Interviewer: How does a binder grip a surface where acidic side chains and lysines sit among leucines and isoleucines? That is the problem posed by this largely helical site on a Bacteroidota antitoxin of the Y4mF family, from a type II toxin-antitoxin system.

The target sequence is: MDKKALGNSIRERRKFLKITQEDLADIAEVSERTLRSIEKGEANPELDSLLKICEVLGMSIDINVIK

The starting binder, a nanobody, is: QVQLVETGGGLVQPGGSLRLSCTASGFTGVILSMRWVRQAPGKGLEWLSGILWRSGTATYADSVKGRFTISRDNAKNTLYLQMNSLQPDDTAVYFCAAYILPIDGIDGDPRLREYWGQGTQVTVSS

Designer: It has to cover the greasy groups while leaving the charges with partners or water. Every structure and binding effect we discuss is computed, and none is measured in a laboratory. Numbering runs sequentially along each chain, without an antibody scheme, and each design is compared with the best so far, the reference.

Interviewer: Take G105P in CDR3, where the glycine has no lasting target contact. How does this design bind compared with the start?

Designer: It is predicted to bind more tightly and becomes the reference. Pro105 has no lasting contact either. Proline restricts backbone motion, so it may steady the loop.

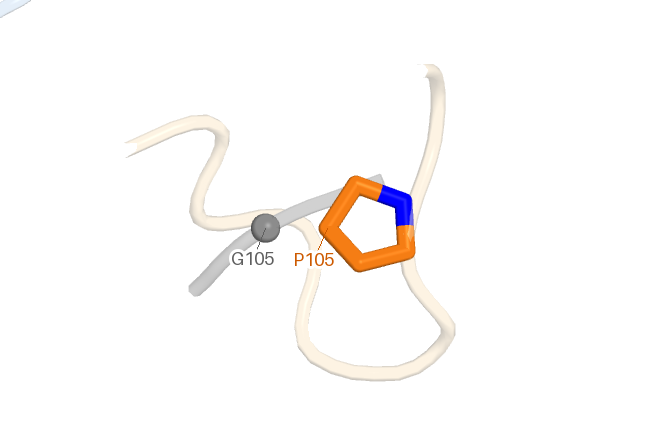
G105P, with the old binder overlaid on the new pose, the old residue gray and the new orange; target residues, blue in close-ups, are too distant to appear. Dashes in these pictures mark polar contacts in a single prediction; only those that persist from model to model count as bonds in the text.

Interviewer: In CDR2, Arg54 rests against the target's Glu55 and makes a backbone hydrogen bond to it. Is binding with R54Y stronger or weaker?

Designer: Weaker, by prediction, so arginine stays. The design has no reliable pose, which leaves the reason open.

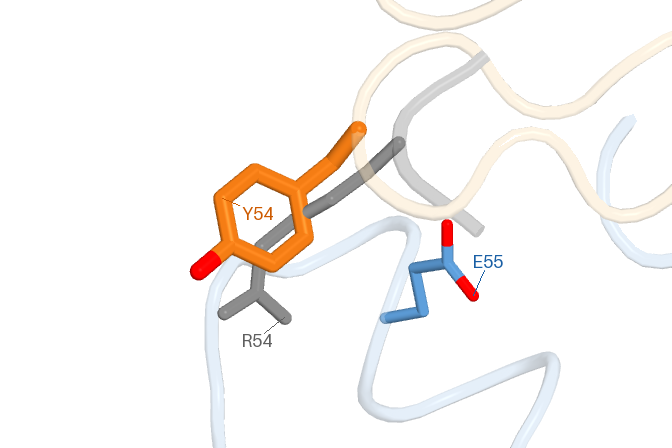
R54Y beside the target's Glu55.

Interviewer: The binder's Leu52, in CDR2, lies against target Lys52 and Glu55, while Asp109 in CDR3 grazes target Lys18. How would L52V with D109S change engagement?

Designer: The pair is predicted to weaken it greatly and is dropped. No dependable pose emerges. Valine may be too short to fill leucine's place, but either swap could be responsible.

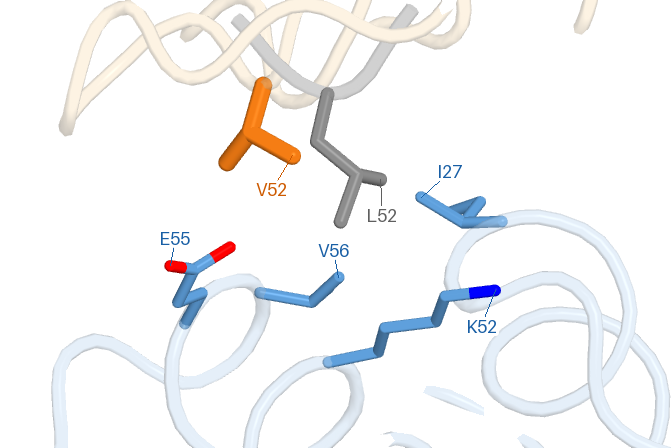
L52V with target residues Ile27, Lys52, Glu55 and Val56.

Interviewer: R54D replaces the arginine lying against target Glu55. Is it affinity-enhancing, affinity-reducing or affinity-neutral?

Designer: Affinity-reducing in the prediction, so the reference stands. An aspartate could repel that glutamate, though there is no trustworthy pose to support the inference.

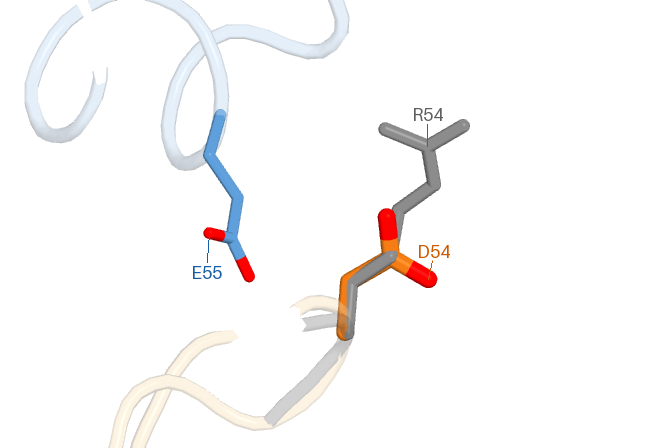
R54D overlaid on the earlier design's pose, with target Glu55.

Interviewer: D107T and R111S come together in CDR3. Asp107 has no regular target partner, and Arg111 only brushes target Lys18. Does the binder become less sticky?

Designer: No, it is predicted to become stickier, and both swaps carry forward. Neither new residue holds a target contact. Elsewhere, the binder's Pro110 now meets target Leu17, while its Tyr99 stops leaning on target Asp23. The loop may settle differently, but this design alone cannot divide the credit.

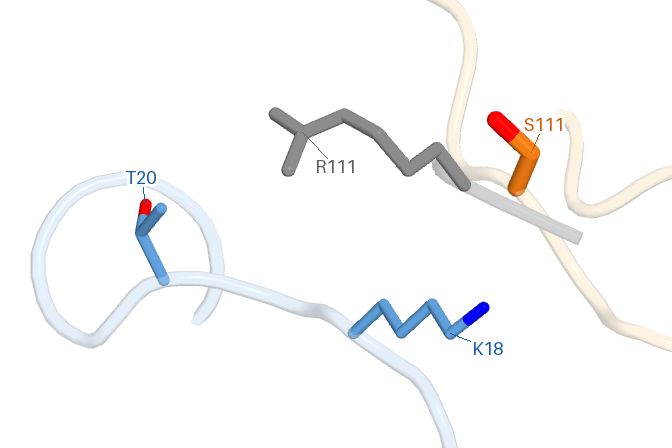
R111S with target residues Lys18 and Thr20.

Interviewer: R54L puts leucine in place of the arginine that touches and hydrogen-bonds to target Glu55. Describe its binding against the reference.

Designer: It is expected to bind about as the reference does, so Arg54 remains. Leucine keeps both the backbone bond and the packing. That suggests the positive charge is dispensable and an aliphatic chain can do the job.

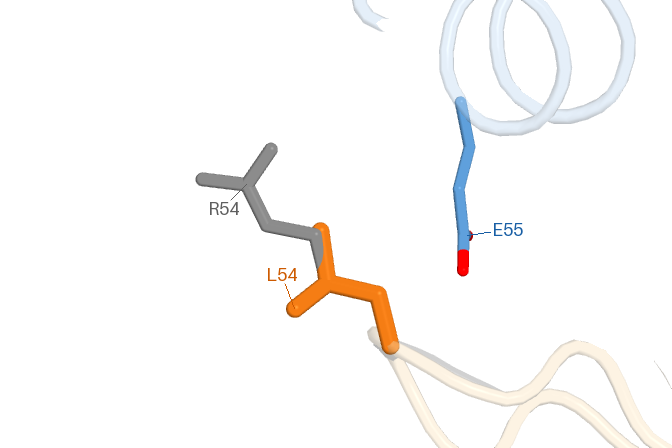
R54L next to target Glu55.

Interviewer: In CDR2, Gly50 has no stable target contact, and Ser55 bonds to target Glu55 through its backbone and hydroxyl. With G50K and S55R, is binding stronger or weaker?

Designer: Neither; it is computed to be about equal, and neither swap is kept. Lys50 forms a salt bridge with target Glu29, lies against it, and bonds to the backbone of target Asp26 and Ile27. Arg55 keeps the backbone bond to Glu55 but trades the hydroxyl bond for packing.

Other contacts shift too. The binder's Thr57 gains a bond to Glu55, and its Leu52 and Arg54 reach target Val56 and Gly58, respectively. However, Arg54 loses its backbone bond, and the binder's Asp109 loses a salt bridge with target Lys18. Gains and losses may cancel.

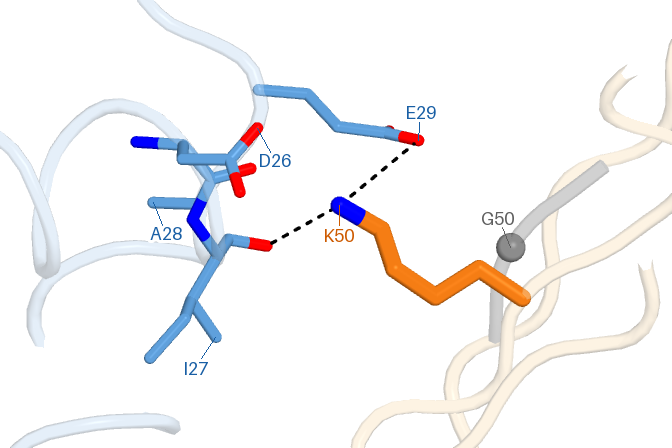
G50K with target residues Asp26, Ile27, Ala28 and Glu29.

Interviewer: How would S55T, at that serine doubly bonded to target Glu55, change engagement?

Designer: It weakens the modelled engagement, so serine stays. Thr55 touches Glu55 and keeps a side-chain bond but loses the backbone one. Neighbouring Arg54 loses its hold on Glu55, although the binder's Tyr99 regains target Asp23. Threonine branches close to the backbone, which may disturb this turn of CDR2.

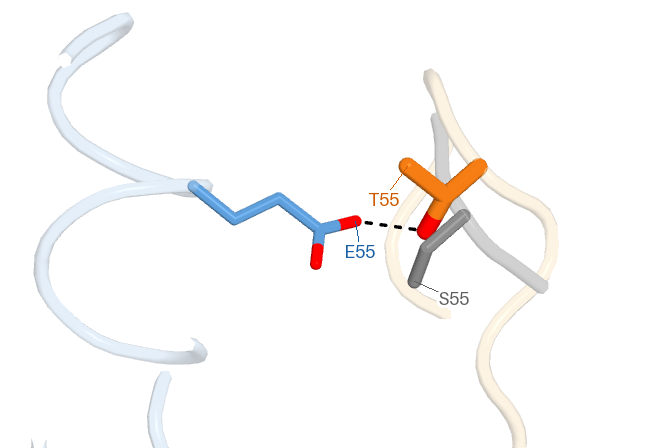
S55T alongside target Glu55.

Interviewer: Leu32 in CDR1 sits against target Ile27. Would you categorise L32F as enhancing, reducing or neutral for affinity?

Designer: Strongly reducing, as predicted, and leucine is retained. The design cannot be placed on the target with confidence. A rigid phenyl ring may be too bulky for this hydrophobic spot.

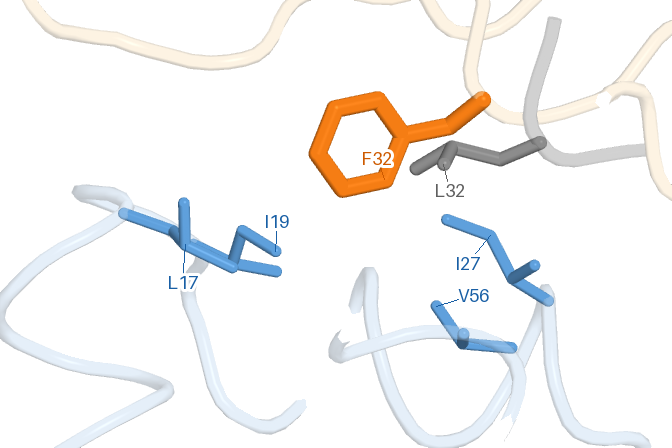
L32F with target residues Leu17, Ile19, Ile27 and Val56.

Interviewer: Tyr99 in CDR3 hydrogen-bonds to target Asp26 and rests on target Ile27. Does Y99I make the binder less sticky?

Designer: Yes, far less sticky in the prediction, so tyrosine stays. There is no reliable pose to inspect. Isoleucine lacks both the hydroxyl and the broad ring, so it probably cannot serve the adjoining acidic and greasy groups as tyrosine does.

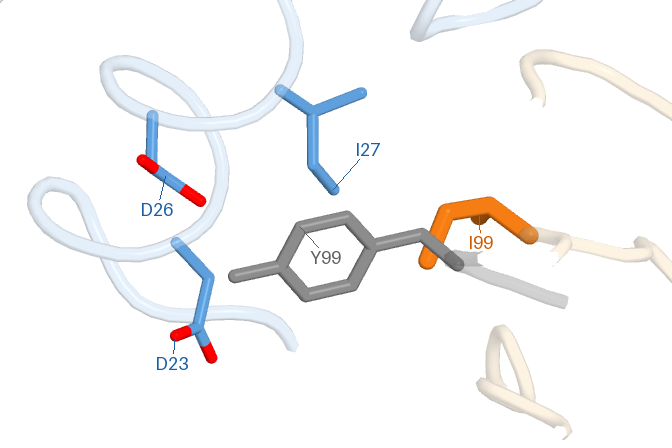
Y99I with target residues Asp23, Asp26 and Ile27.

Interviewer: Thr59 in CDR2 touches target Glu29 and hydrogen-bonds to it. How does the T59N design compare?

Designer: It is predicted to bind much as the reference does, and threonine remains. Asn59 makes the same contacts, so an amide seems able to replace the hydroxyl as a hydrogen-bond donor.

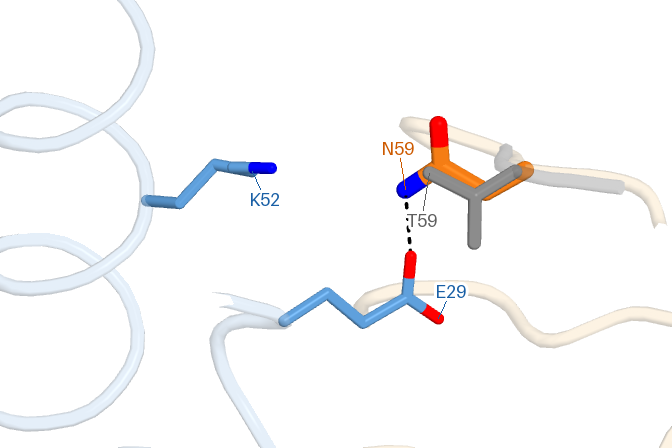
T59N with target residues Glu29 and Lys52.

Interviewer: S111R restores arginine in CDR3, where the serine has no persistent target contact. Stronger or weaker?

Designer: Neither; predicted binding is about equal, and Ser111 stays. The arginine finds no steady partner either. Since this design still carries Thr107, it points to D107T as the source of the earlier pair's gain.

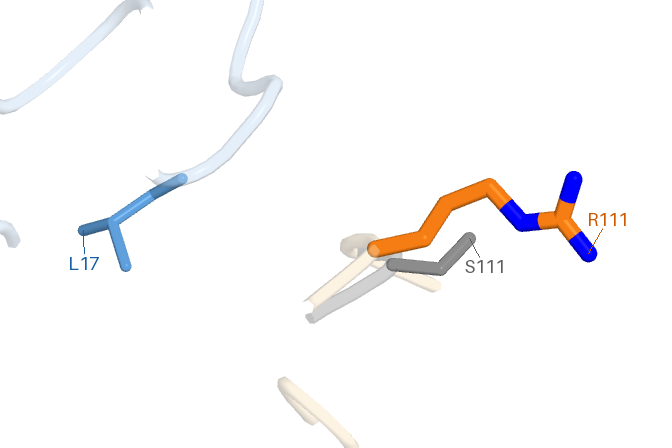
S111R with target Leu17.

Interviewer: Back at the binder's Ser55, with its backbone and hydroxyl bonds to target Glu55, what would S55N do to engagement?

Designer: It leaves computed engagement essentially unchanged and is not adopted. Asn55 keeps the backbone bond and lies against Glu55 without a side-chain bond. The binder's Arg54 exchanges its own backbone bond for a salt bridge with Glu55 and a bond to that residue's backbone, and Tyr99 regains target Asp23. Serine's hydroxyl seems replaceable when other contacts compensate.

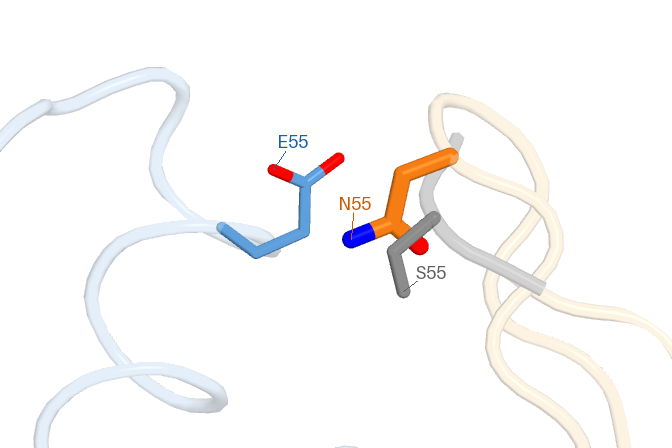
S55N beside target Glu55.

Interviewer: In this reference, the binder's Leu52 nestles against target Ile27, Lys52 and Glu55. Which affinity category does L52M fall into?

Designer: Affinity-reducing, by prediction, so leucine is kept. Met52 touches the same residues, so the contacts do not explain the loss. Perhaps its flexible chain fits less snugly or costs more to hold still.

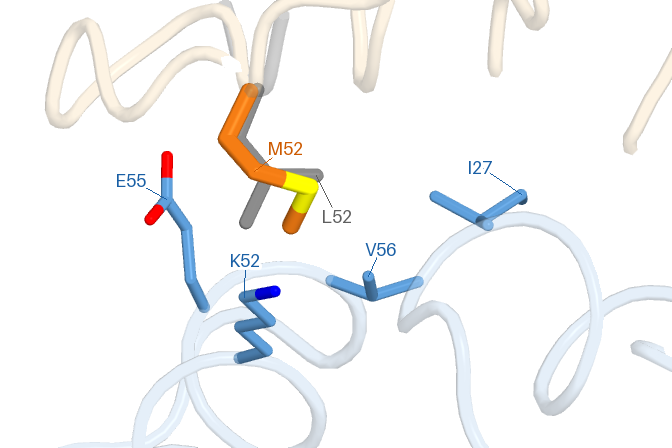
L52M with target residues Ile27, Lys52, Glu55 and Val56.

Interviewer: Glu114 in CDR3 lies near target Asp26 in the starting design but has no consistent contact in the reference. With E114F, is the binder less sticky?

Designer: No, it is modelled as stickier and becomes the reference. Phe114 makes no consistent target contact itself, but Arg35 in CDR1 gains a salt bridge with target Asp26, and Tyr99 again meets target Asp23. Removing a negative charge near this acidic stretch may free Arg35 to pair with the target.

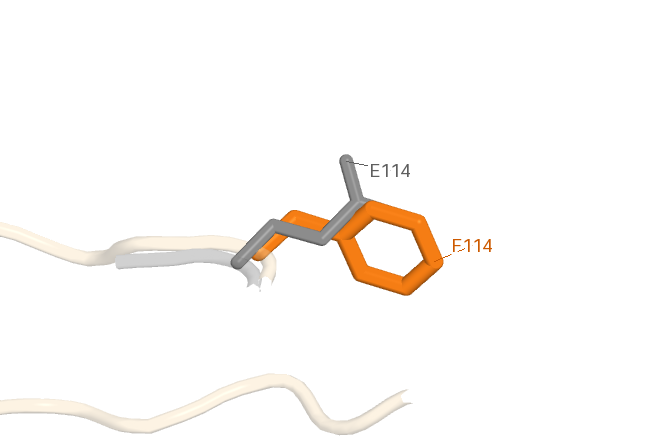
E114F, with no target residue near enough to draw.

Interviewer: L32M and R35W both alter CDR1. Leu32 now skims target Ile19, Ile27 and Val56, and Arg35 has that salt bridge to Asp26. Stronger or weaker?

Designer: Far weaker in the prediction, and both are discarded. No convincing pose is available. Tryptophan cannot form the salt bridge and adds bulk, which is a plausible cause, but methionine may contribute too.

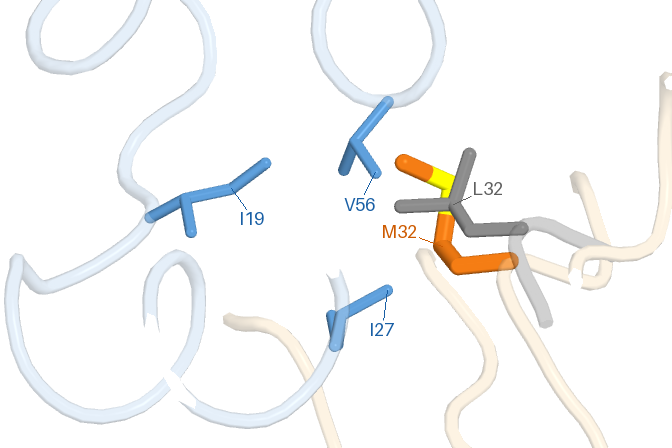
L32M with target residues Ile19, Ile27 and Val56.

Interviewer: The binder's Arg54 still has its packing and backbone bond with target Glu55. How would R54E change engagement?

Designer: It is expected to weaken engagement, so arginine stays. Glu54 preserves both contacts but brings an acid up to an acid. Repulsion would fit the loss with aspartate and the tie with leucine, while tyrosine's loss needs another explanation, possibly its ring's shape.

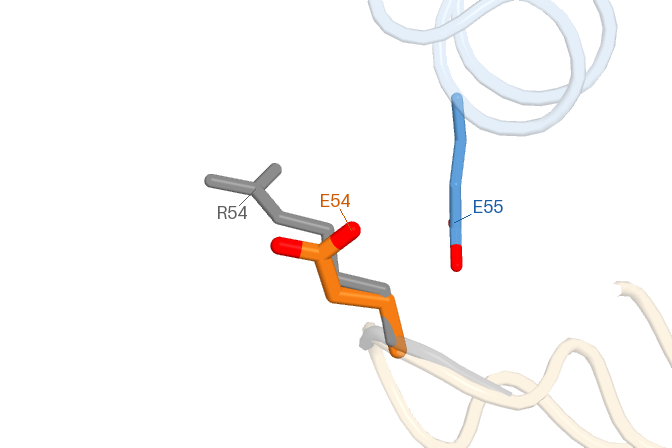
R54E next to target Glu55.

Interviewer: Pro102 in CDR3 has no sustained target contact. Is P102L affinity-enhancing, affinity-reducing or affinity-neutral?

Designer: Affinity-enhancing, by prediction, and it carries forward. Leu102 has no sustained contact either, so nothing at the interface directly explains the gain. Releasing proline's constraint here might let the loop sit more comfortably.

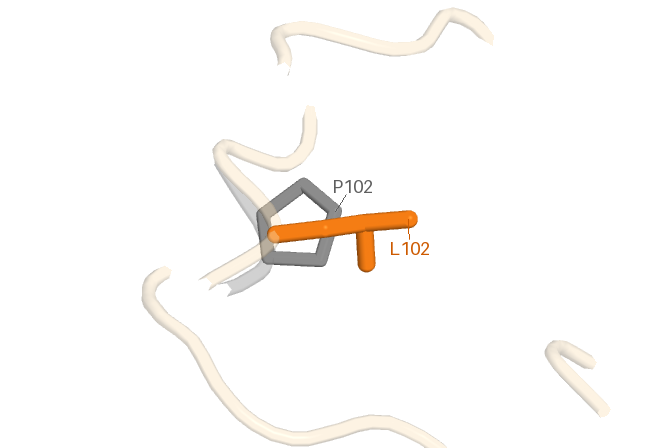
P102L, with no target residue within drawing distance.

Interviewer: Which design comes out best overall?

Designer: The one carrying P102L, G105P, D107T, R111S and E114F, whose predicted binding is far better than the start's and whose interface is modelled with confidence.

Its sequence is: QVQLVETGGGLVQPGGSLRLSCTASGFTGVILSMRWVRQAPGKGLEWLSGILWRSGTATYADSVKGRFTISRDNAKNTLYLQMNSLQPDDTAVYFCAAYILLIDPITGDPSLRFYWGQGTQVTVSS

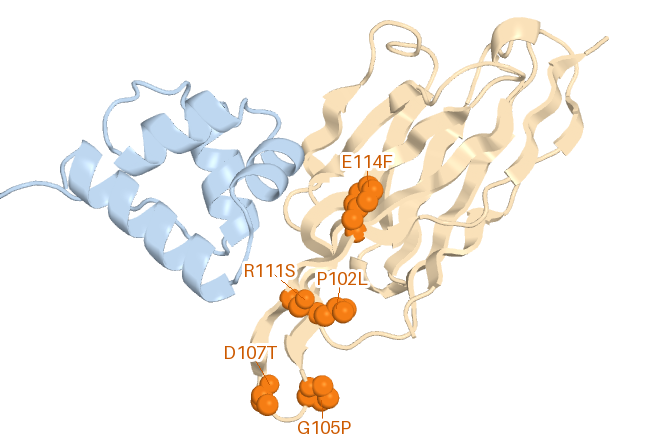
The final complex, with the target pale blue, the binder pale orange and side chains that differ from the start as orange spheres.

Interviewer: So what does this target want from a binder?

Designer: The predictions favor hydrogen-bond donors and a well-placed positive charge for its acids, with closely fitted hydrophobic groups alongside. Target Asp26 pairs with the binder's Arg35 and Tyr99, whose ring also covers target Asp23 and Ile27. Target Glu29 accepts threonine or asparagine at binder position 59. Target Glu55 takes backbone bonds from CDR2, where arginine or leucine suits position 54 and serine or asparagine suits 55. Leucine is favored at binder positions 32 and 52, while the binder's Leu101, Pro110 and Leu112 cover the patch around target Leu17 and Ile19.

The predictions argue against acids or tyrosine at 54, threonine at 55, methionine at 52, phenylalanine at 32 and isoleucine at 99. They favor preserving the contact residues and tuning CDR3 around them, with leucine at 102, proline at 105 and uncharged residues at 107 and 114, even though none of those holds a steady contact with the target.